# Side-chain changes in a minibinder against a transposase family protein

The target is a transposase family protein from Ligilactobacillus hayakitensis, or possibly one domain of it. The site spans strands and neighbouring loops, with aromatic and aliphatic side chains alongside charged and polar ones.

Target sequence: MSNNIKYITGIKDNHIVLDKSKDKFSEFVDFTVLNCVQNFNSPKRCPNCGFNMIKNGKTPQVLILCPKMAAKPLYMGIRKQKFICKNCHSTRVFPILGVEEHCSISNYVKQQIVVNFKRTTSMKDTAFEYSVSSNTVQRCLESTEDTLNRVKKSLPNAIA

Starting minibinder, 85 residues: SEYIIRFRFRGRRIIVIVAERRGGRIEVTIRAPSERDIRDIERIVRRVLRRLPGASQRRLASRIGYALFNRADNPRPYRITFRPN

Co-folded model of the target and the binder:
Amino acid sequence: MSNNIKYITGIKDNHIVLDKSKDKFSEFVDFTVLNCVQNFNSPKRCPNCGFNMIKNGKTPQVLILCPKMAAKPLYMGIRKQKFICKNCHSTRVFPILGVEEHCSISNYVKQQIVVNFKRTTSMKDTAFEYSVSSNTVQRCLESTEDTLNRVKKSLPNAIA
Amino acid sequence: SEYIIRFRFRGRRIIVIVAERRGGRIEVTIRAPSERDIRDIERIVRRVLRRLPGASQRRLASRIGYALFNRADNPRPYRITFRPN
């Protein structure tokens, strides 16, 4: 049920499925993990040489911050699919739609942080609400300001 | 009060206890079948402690539990239980 993952996490990537080797949710004292894997059914091409890449195991689980569930922080715990090119031996992991490379916070949560801060104008309260540091709130405000401006410009010109 | 983390590691039963003592001091105890197992688990626990100076008992128990969960042979049987004072 891939639609449940999208609703729970706000991450709209069709390659994310539940990790069948684990319970759907793992509960820890102050957070919950939704256990997922990245699943590709079609061939991936090597960006260096254009030959097919083959699957080369999965990464350890990484945590991506999602909106809270039942008043507790929720993470998507994702094992990404590793690939290797048989021709040039280059290795690659493909990104998750809605999560920037080298980032552990989903774009959906980044947007919610900015919206909540504009309503409350409190860096400390926003950081607490979303279980992130004040520096993370600041980075979200700086990095998503252009995204929010682009959406605003489009929405006034796009009458439903 | 104590959080008790029970799991298997390389077929061996491991227990890690995250206790809060008087004065708010956090004490972590590792019980394992061998000295080598203790050293392996201690390495994981110390990495978490270094990244979370001054963290509460609850936060440490959660993060230590997650780090150990990622190293357990099978997520089952993996348990965290709470024992109040």

The target's Phe28, Val29, Phe31, Val33 and Leu63 supply nonpolar surface, while its Lys22, Asp23, Asp30, Gln61 and Arg79 offer polar partners. The binder meets the site mainly with its second helix and the loop that follows. All structures and binding outcomes here are computed predictions, untested by experiment. Each candidate is made from, and compared with, the best design so far, called the incumbent.

## Tyr66→Ala

Changing Tyr66 to alanine in the binder's second helix is predicted to impair binding severely. The tyrosine lies against the target's Phe28, Phe31, Val33 and Leu63 and hydrogen bonds to its Gln61. A methyl group can neither cover that surface nor make the bond, which probably explains why the candidate cannot be placed reliably on the target.

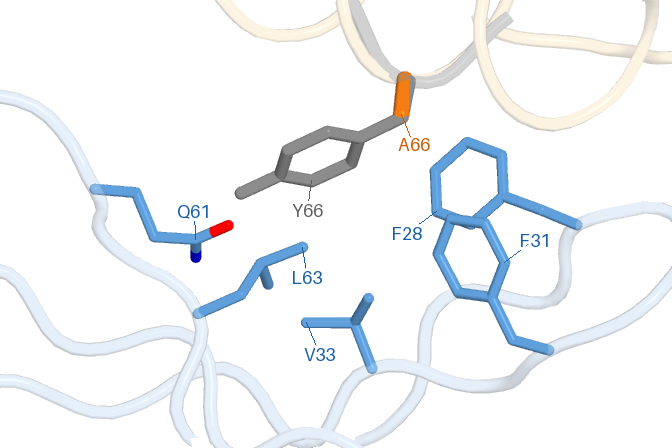
Tyr66→Ala overlaid on the earlier pose, with the old side chain gray, the new one orange, and target Phe28, Phe31, Val33, Gln61 and Leu63 blue. These views use one predicted model apiece and draw its polar contacts as dashes; a bond that most other predictions lack is treated as absent in the text.

## Arg63→Tyr

Arg63→Tyr, a turn earlier in the helix, brings a large predicted loss. The arginine rests against target Phe31 and hydrogen bonds to target Tyr75; with tyrosine, the binding arrangement becomes uncertain. A ring might seem suited to aromatic neighbours, but it may be too rigid to follow arginine's path between them.

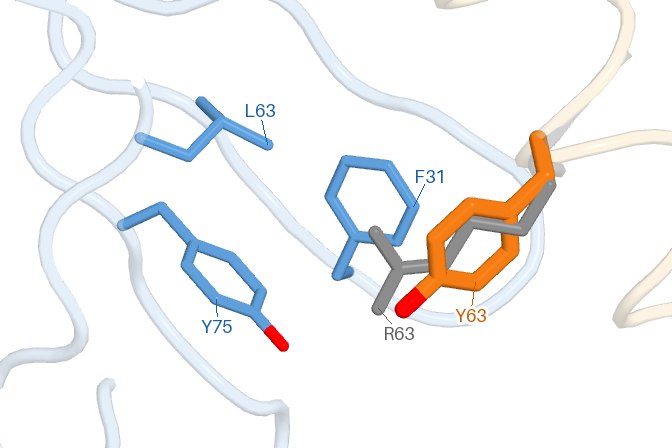
Arg63→Tyr overlaid on the earlier pose, beside target Phe31, Leu63 and Tyr75.

## Arg63→Phe

With Arg63→Phe, the candidate is a far poorer predicted binder, and no dependable complex emerges. Phenylalanine has no group that could replace the hydrogen bond to target Tyr75. Since tyrosine fails even with a hydroxyl, the position seems to favor arginine's reach, flexibility or charge.

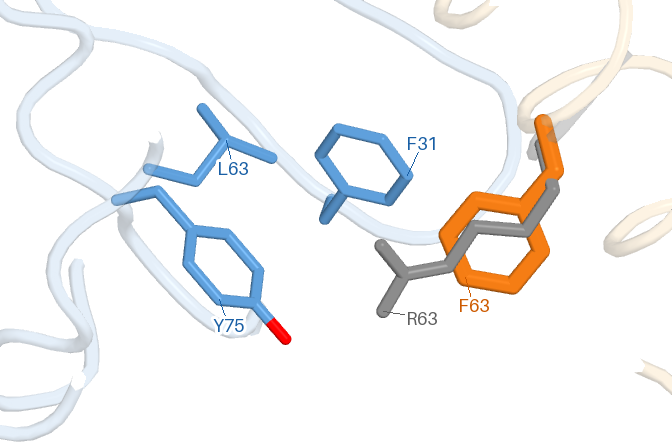
Arg63→Phe overlaid on the earlier pose, beside target Phe31, Leu63 and Tyr75.

## Arg71→Glu

Arg71→Glu reverses a charge in the second helix and is predicted to improve binding, so this candidate becomes the incumbent. Neither side chain keeps contact with the target, but others adjust. Binder Asn70 gains a hydrogen bond to the backbone of target Gln61, and binder Phe69 meets target Asn35. Binder Ser62 trades its bonds to the target backbone at Val29 and Asp30 for a bond at Phe28, and leaves target Phe31. The benefit appears indirect, perhaps through the helix's charge balance.

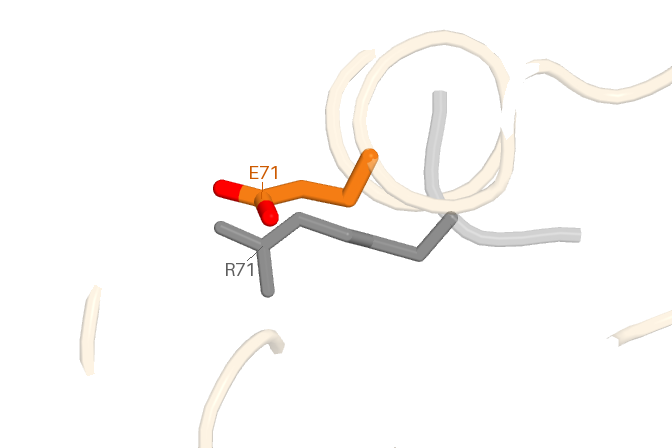
Arg71→Glu, with no target residue near enough to be drawn.

## Asn70→Tyr

A large predicted loss follows Asn70→Tyr in the second helix. The incumbent's asparagine sits against target Gln61 and hydrogen bonds to its backbone, whereas the tyrosine candidate has no well-defined position on the target. Reaching a backbone with a short amide requires a close approach, which may leave little room for a ring.

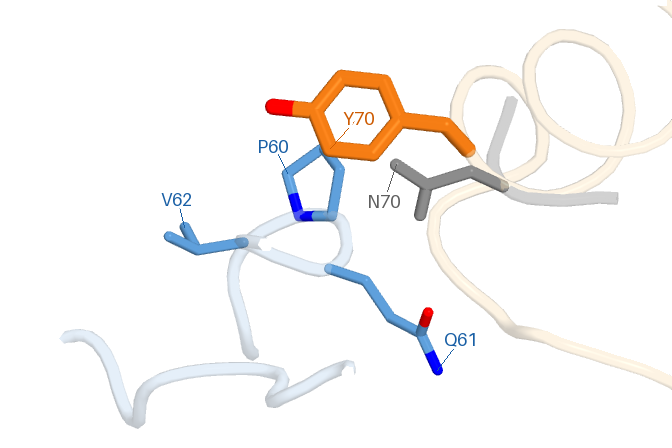
Asn70→Tyr overlaid on the earlier pose, near target Pro60, Gln61 and Val62.

## Ser62→Pro

Ser62→Pro is predicted to impair binding greatly. The serine touches target Val29 and hydrogen bonds to target Asp30 and the backbone of target Phe28. Proline removes the hydroxyl and also lacks the backbone NH that a helix normally uses, so it may distort the second helix. Either effect could explain why no trustworthy pose remains.

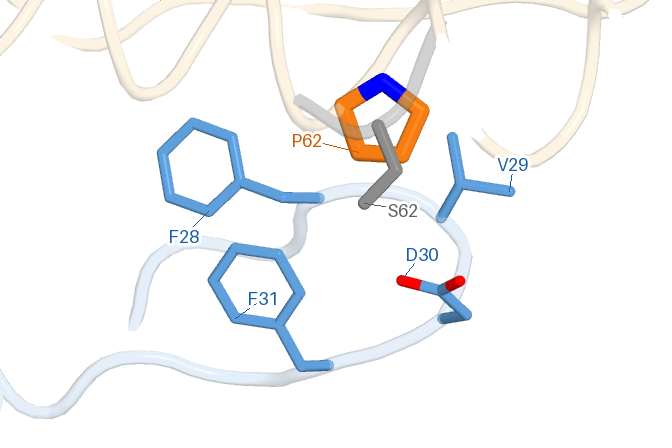
Ser62→Pro overlaid on the earlier pose, with target Phe28, Val29, Asp30 and Phe31.

## Asp73→Ile

Asp73→Ile, in the loop after the second helix, gives a much poorer predicted binder. Aspartate forms salt bridges with the target's Lys22 and Arg79. Isoleucine offers these positive groups only a branched hydrocarbon, and the loss of charge pairing plausibly accounts for the candidate's uncertain placement.

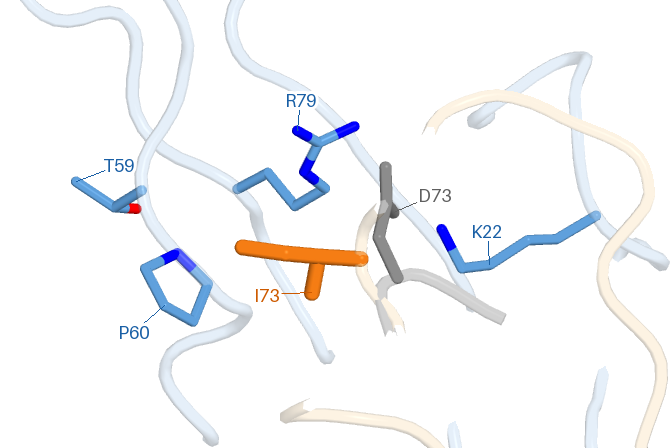
Asp73→Ile overlaid on the earlier pose, near target Lys22, Thr59, Pro60 and Arg79.

## Phe69→Tyr

Adding a hydroxyl through Phe69→Tyr, in the second helix, is a predicted loss. The ring stays against the target's Lys22, Ser26 and Phe28 but leaves its Asn35, and hydrogen bonds appear to target Ser26 and the backbone of target Asp23. Meanwhile binder Asn70 loses its hold on target Gln61, and binder Ser62 switches its backbone partner from target Phe28 to Asp30. The new bonds apparently do not repay the disturbance nearby.

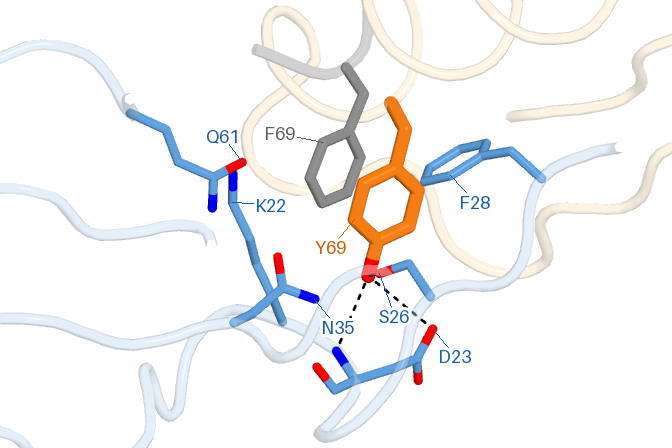
Phe69→Tyr among target Lys22, Asp23, Ser26, Phe28, Asn35 and Gln61.

## Asp73→Met

The loop change Asp73→Met is predicted to impair binding sharply, leaving no reliable model of the complex. Methionine is flexible and unbranched, yet it cannot make aspartate's salt bridges to target Lys22 and Arg79 either. Similar results from differently shaped nonpolar residues point to the missing charge as the likely cause.

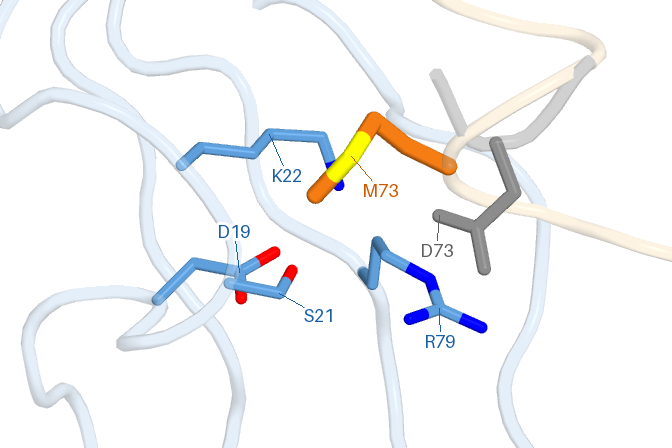
Asp73→Met overlaid on the earlier pose, near target Asp19, Ser21, Lys22 and Arg79.

## Arg59→His

Arg59→His in the second helix produces a large predicted loss. The arginine only grazes target Asp30, yet with histidine the binder's placement is in doubt. So light a contact does not explain the size of the effect, although a shorter, mostly neutral side chain may forfeit attraction to the aspartate.

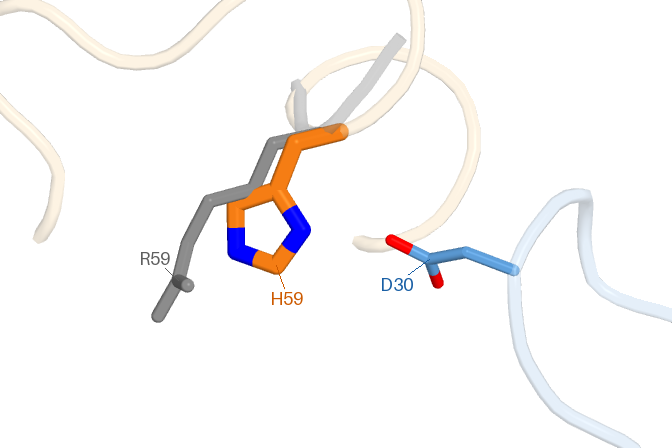
Arg59→His overlaid on the earlier pose, beside target Asp30.

## Asn70→Ser

The Asn70→Ser candidate is a poorer predicted binder, and its pose is unresolved. Serine is polar but may be too short to reproduce asparagine's contact with target Gln61 and the bond to its backbone. With both a larger and a smaller replacement disfavored, the position seems sensitive to length and hydrogen bond geometry.

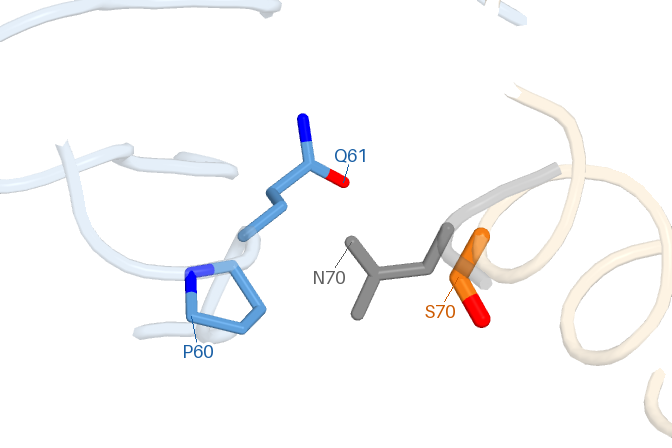
Asn70→Ser beside target Pro60 and Gln61.

## Gln57→Met

Gln57→Met, early in the second helix, yields a predicted gain and joins Glu71 in the incumbent. Neither residue engages the target consistently, so the contacts do not explain the result. Methionine suits helices and might support the binder's own fold, but that is conjecture.

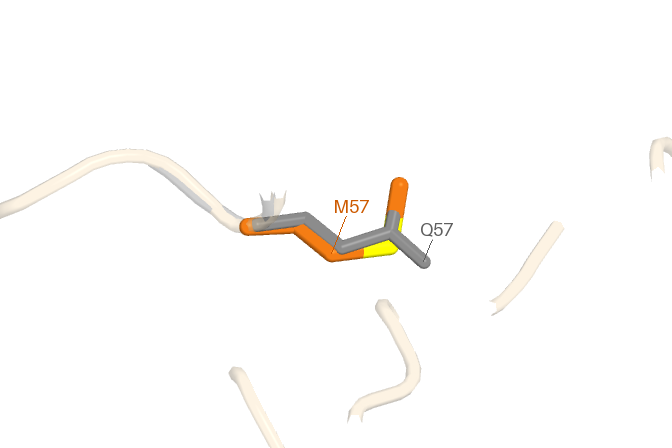
Gln57→Met, with no target residue within drawing distance.

## Arg58→Lys

Arg58→Lys keeps the positive charge at this helix position and is predicted to impair binding. Both side chains lean on target Val29, but only arginine hydrogen bonds to its backbone. Charge alone thus seems insufficient, and the longer reach of arginine's guanidinium group probably matters.

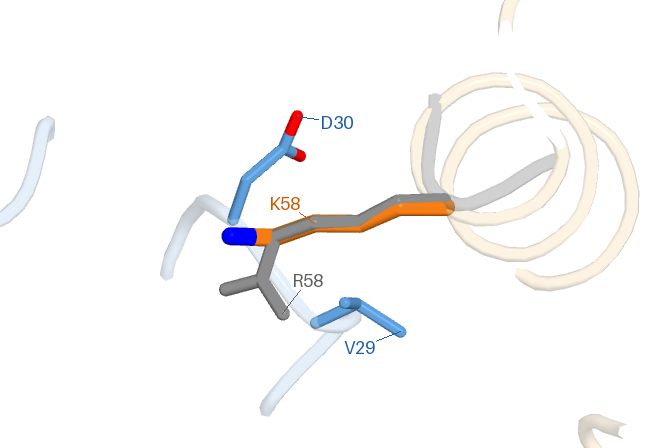
Arg58→Lys beside target Val29 and Asp30.

## Asn74→Leu

In the binder's loop, Asn74→Leu gives a predicted loss. Asparagine brushes target Ser21, and leucine is just as marginal at target Lys22. Elsewhere, binder Ser62 moves its backbone bonding from target Phe28 to Val29 and Asp30, and binder Arg63 bonds to target Tyr75. Binder Phe69 leaves target Asn35, and binder Arg76 loses its bond to the backbone of target Ser21. These mixed shifts offer no clear cause.

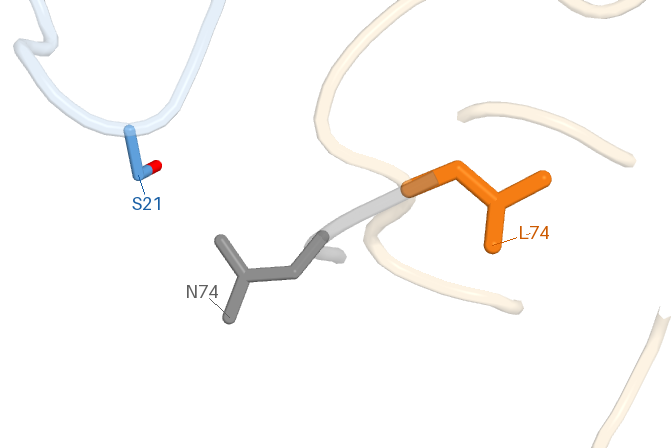
Asn74→Leu near target Ser21.

## Arg76→Leu

Arg76→Leu, further along the loop, makes a far poorer predicted binder. The arginine lies along target Lys22, hydrogen bonds to the target backbone at Ser21 and Lys22, and forms a salt bridge with target Asp23. Leucine retains only a faint touch on Ser21, and the binder shifts on the target. A nonpolar side chain presumably cannot tether this polar target loop.

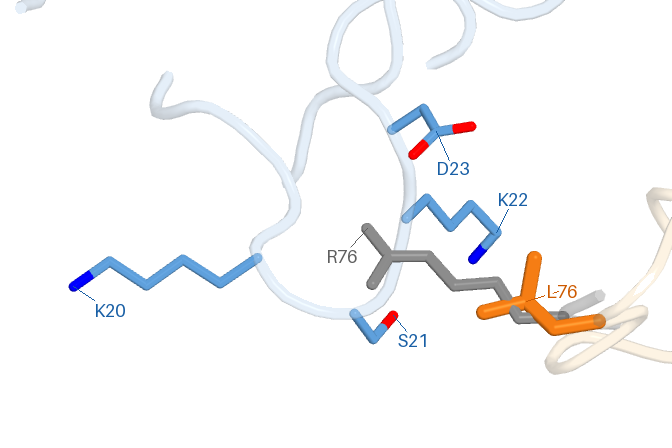
Arg76→Leu beside target Lys20, Ser21, Lys22 and Asp23.

## Tyr78→Pro

Tyr78→Pro in the binder's loop is predicted to improve binding greatly and is carried forward with Glu71 and Met57. Tyrosine rests on target Phe28, which proline scarcely reaches, so direct contact does not explain the gain.

The shifts at binder Ser62, Arg63, Phe69 and Arg76 are the same ones that accompany Asn74→Leu, a predicted loss, so they are unlikely to be the whole reason. Proline restricts backbone rotation and may hold the loop in a shape that suits the target.

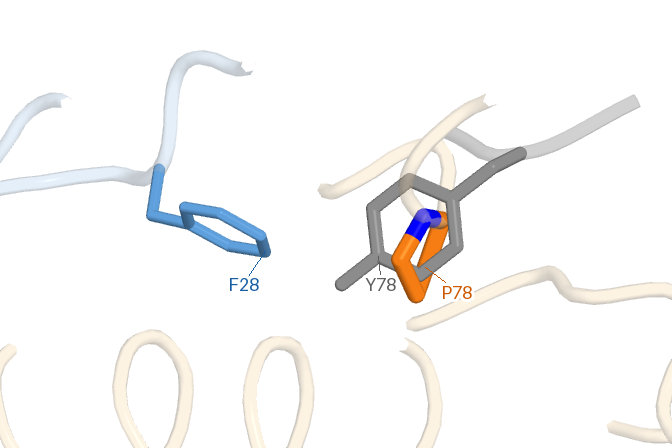
Tyr78→Pro beside target Phe28, with the old binder overlaid on the new pose.

## Phe69→Gln

For Phe69→Gln in the second helix, the predicted loss is large. Glutamine hydrogen bonds to target Ser26 but gives up the ring's packing against the target's Lys22, Ser26 and Phe28. Nearby, binder Ser62 moves from target Val29 to Phe31, and binder Tyr66 replaces Asn70 in lying against target Gln61. Binder Asp73 also escapes the like charge of target Asp19, but none of this compensates. As with tyrosine, added hydrogen bonding seems a poor substitute for phenylalanine's fit.

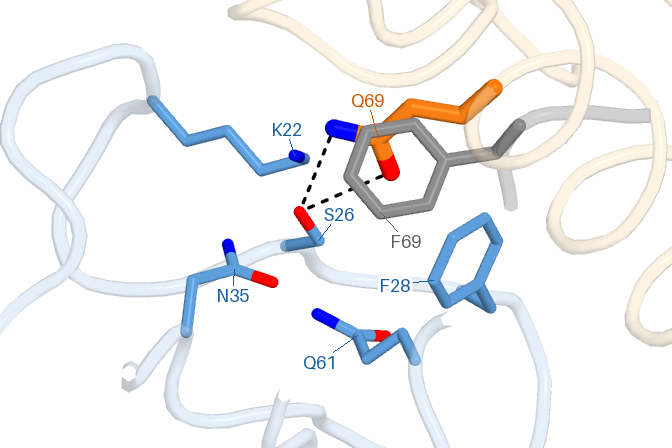
Phe69→Gln among target Lys22, Ser26, Phe28, Asn35 and Gln61.

## Gln57→Met + Arg71→Glu + Tyr78→Pro

The best design overall carries Gln57→Met + Arg71→Glu + Tyr78→Pro. It is a far better predicted binder than the start, and its interface is modelled with confidence.

Final sequence: SEYIIRFRFRGRRIIVIVAERRGGRIEVTIRAPSERDIRDIERIVRRVLRRLPGASMRRLASRIGYALFNEADNPRPPRITFRPN

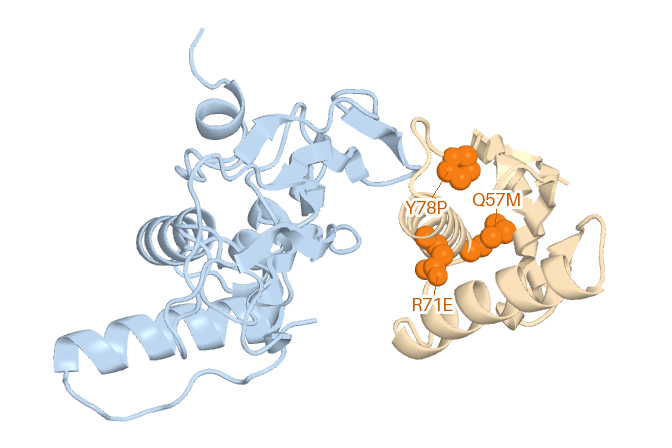
The whole final complex, with the target pale blue, the binder pale orange and the side chains that differ from the start as orange spheres.

## What this target wants from a binder

The predictions favor a helix with an aromatic centre: binder Tyr66 over the target's Phe28, Phe31, Val33 and Leu63, and binder Phe69 against its Lys22, Ser26 and Phe28. In the final model, binder Tyr3 and Ile80 also cover target Val29, and binder Pro77 meets target Ser26 and Phe28, though these positions are untested.

Around that centre, the predictions favor polar side chains of particular length and charge. Binder Arg58 and Asn70 reach the target backbone at Val29 and Gln61 respectively, and binder Ser62 bonds at target Val29 and Asp30. Binder Arg63 spans target Phe31 and Tyr75. Salt bridges join binder Arg59 to target Asp30 and binder Asp73 to target Lys22 and Arg79. Arginine is also preferred to leucine at binder position 76, although it is not among the final model's main contacts.

In the binder, the predictions argue against trimming Tyr66, making Phe69 more polar, putting rings at 63 or proline at 62, resizing Asn70, shortening Arg58 or Arg59, and placing nonpolar residues at 73, 74 or 76. They favor preserving the contact residues while tuning those that touch the target little or not at all: methionine at 57, glutamate at 71 and proline in the loop at 78.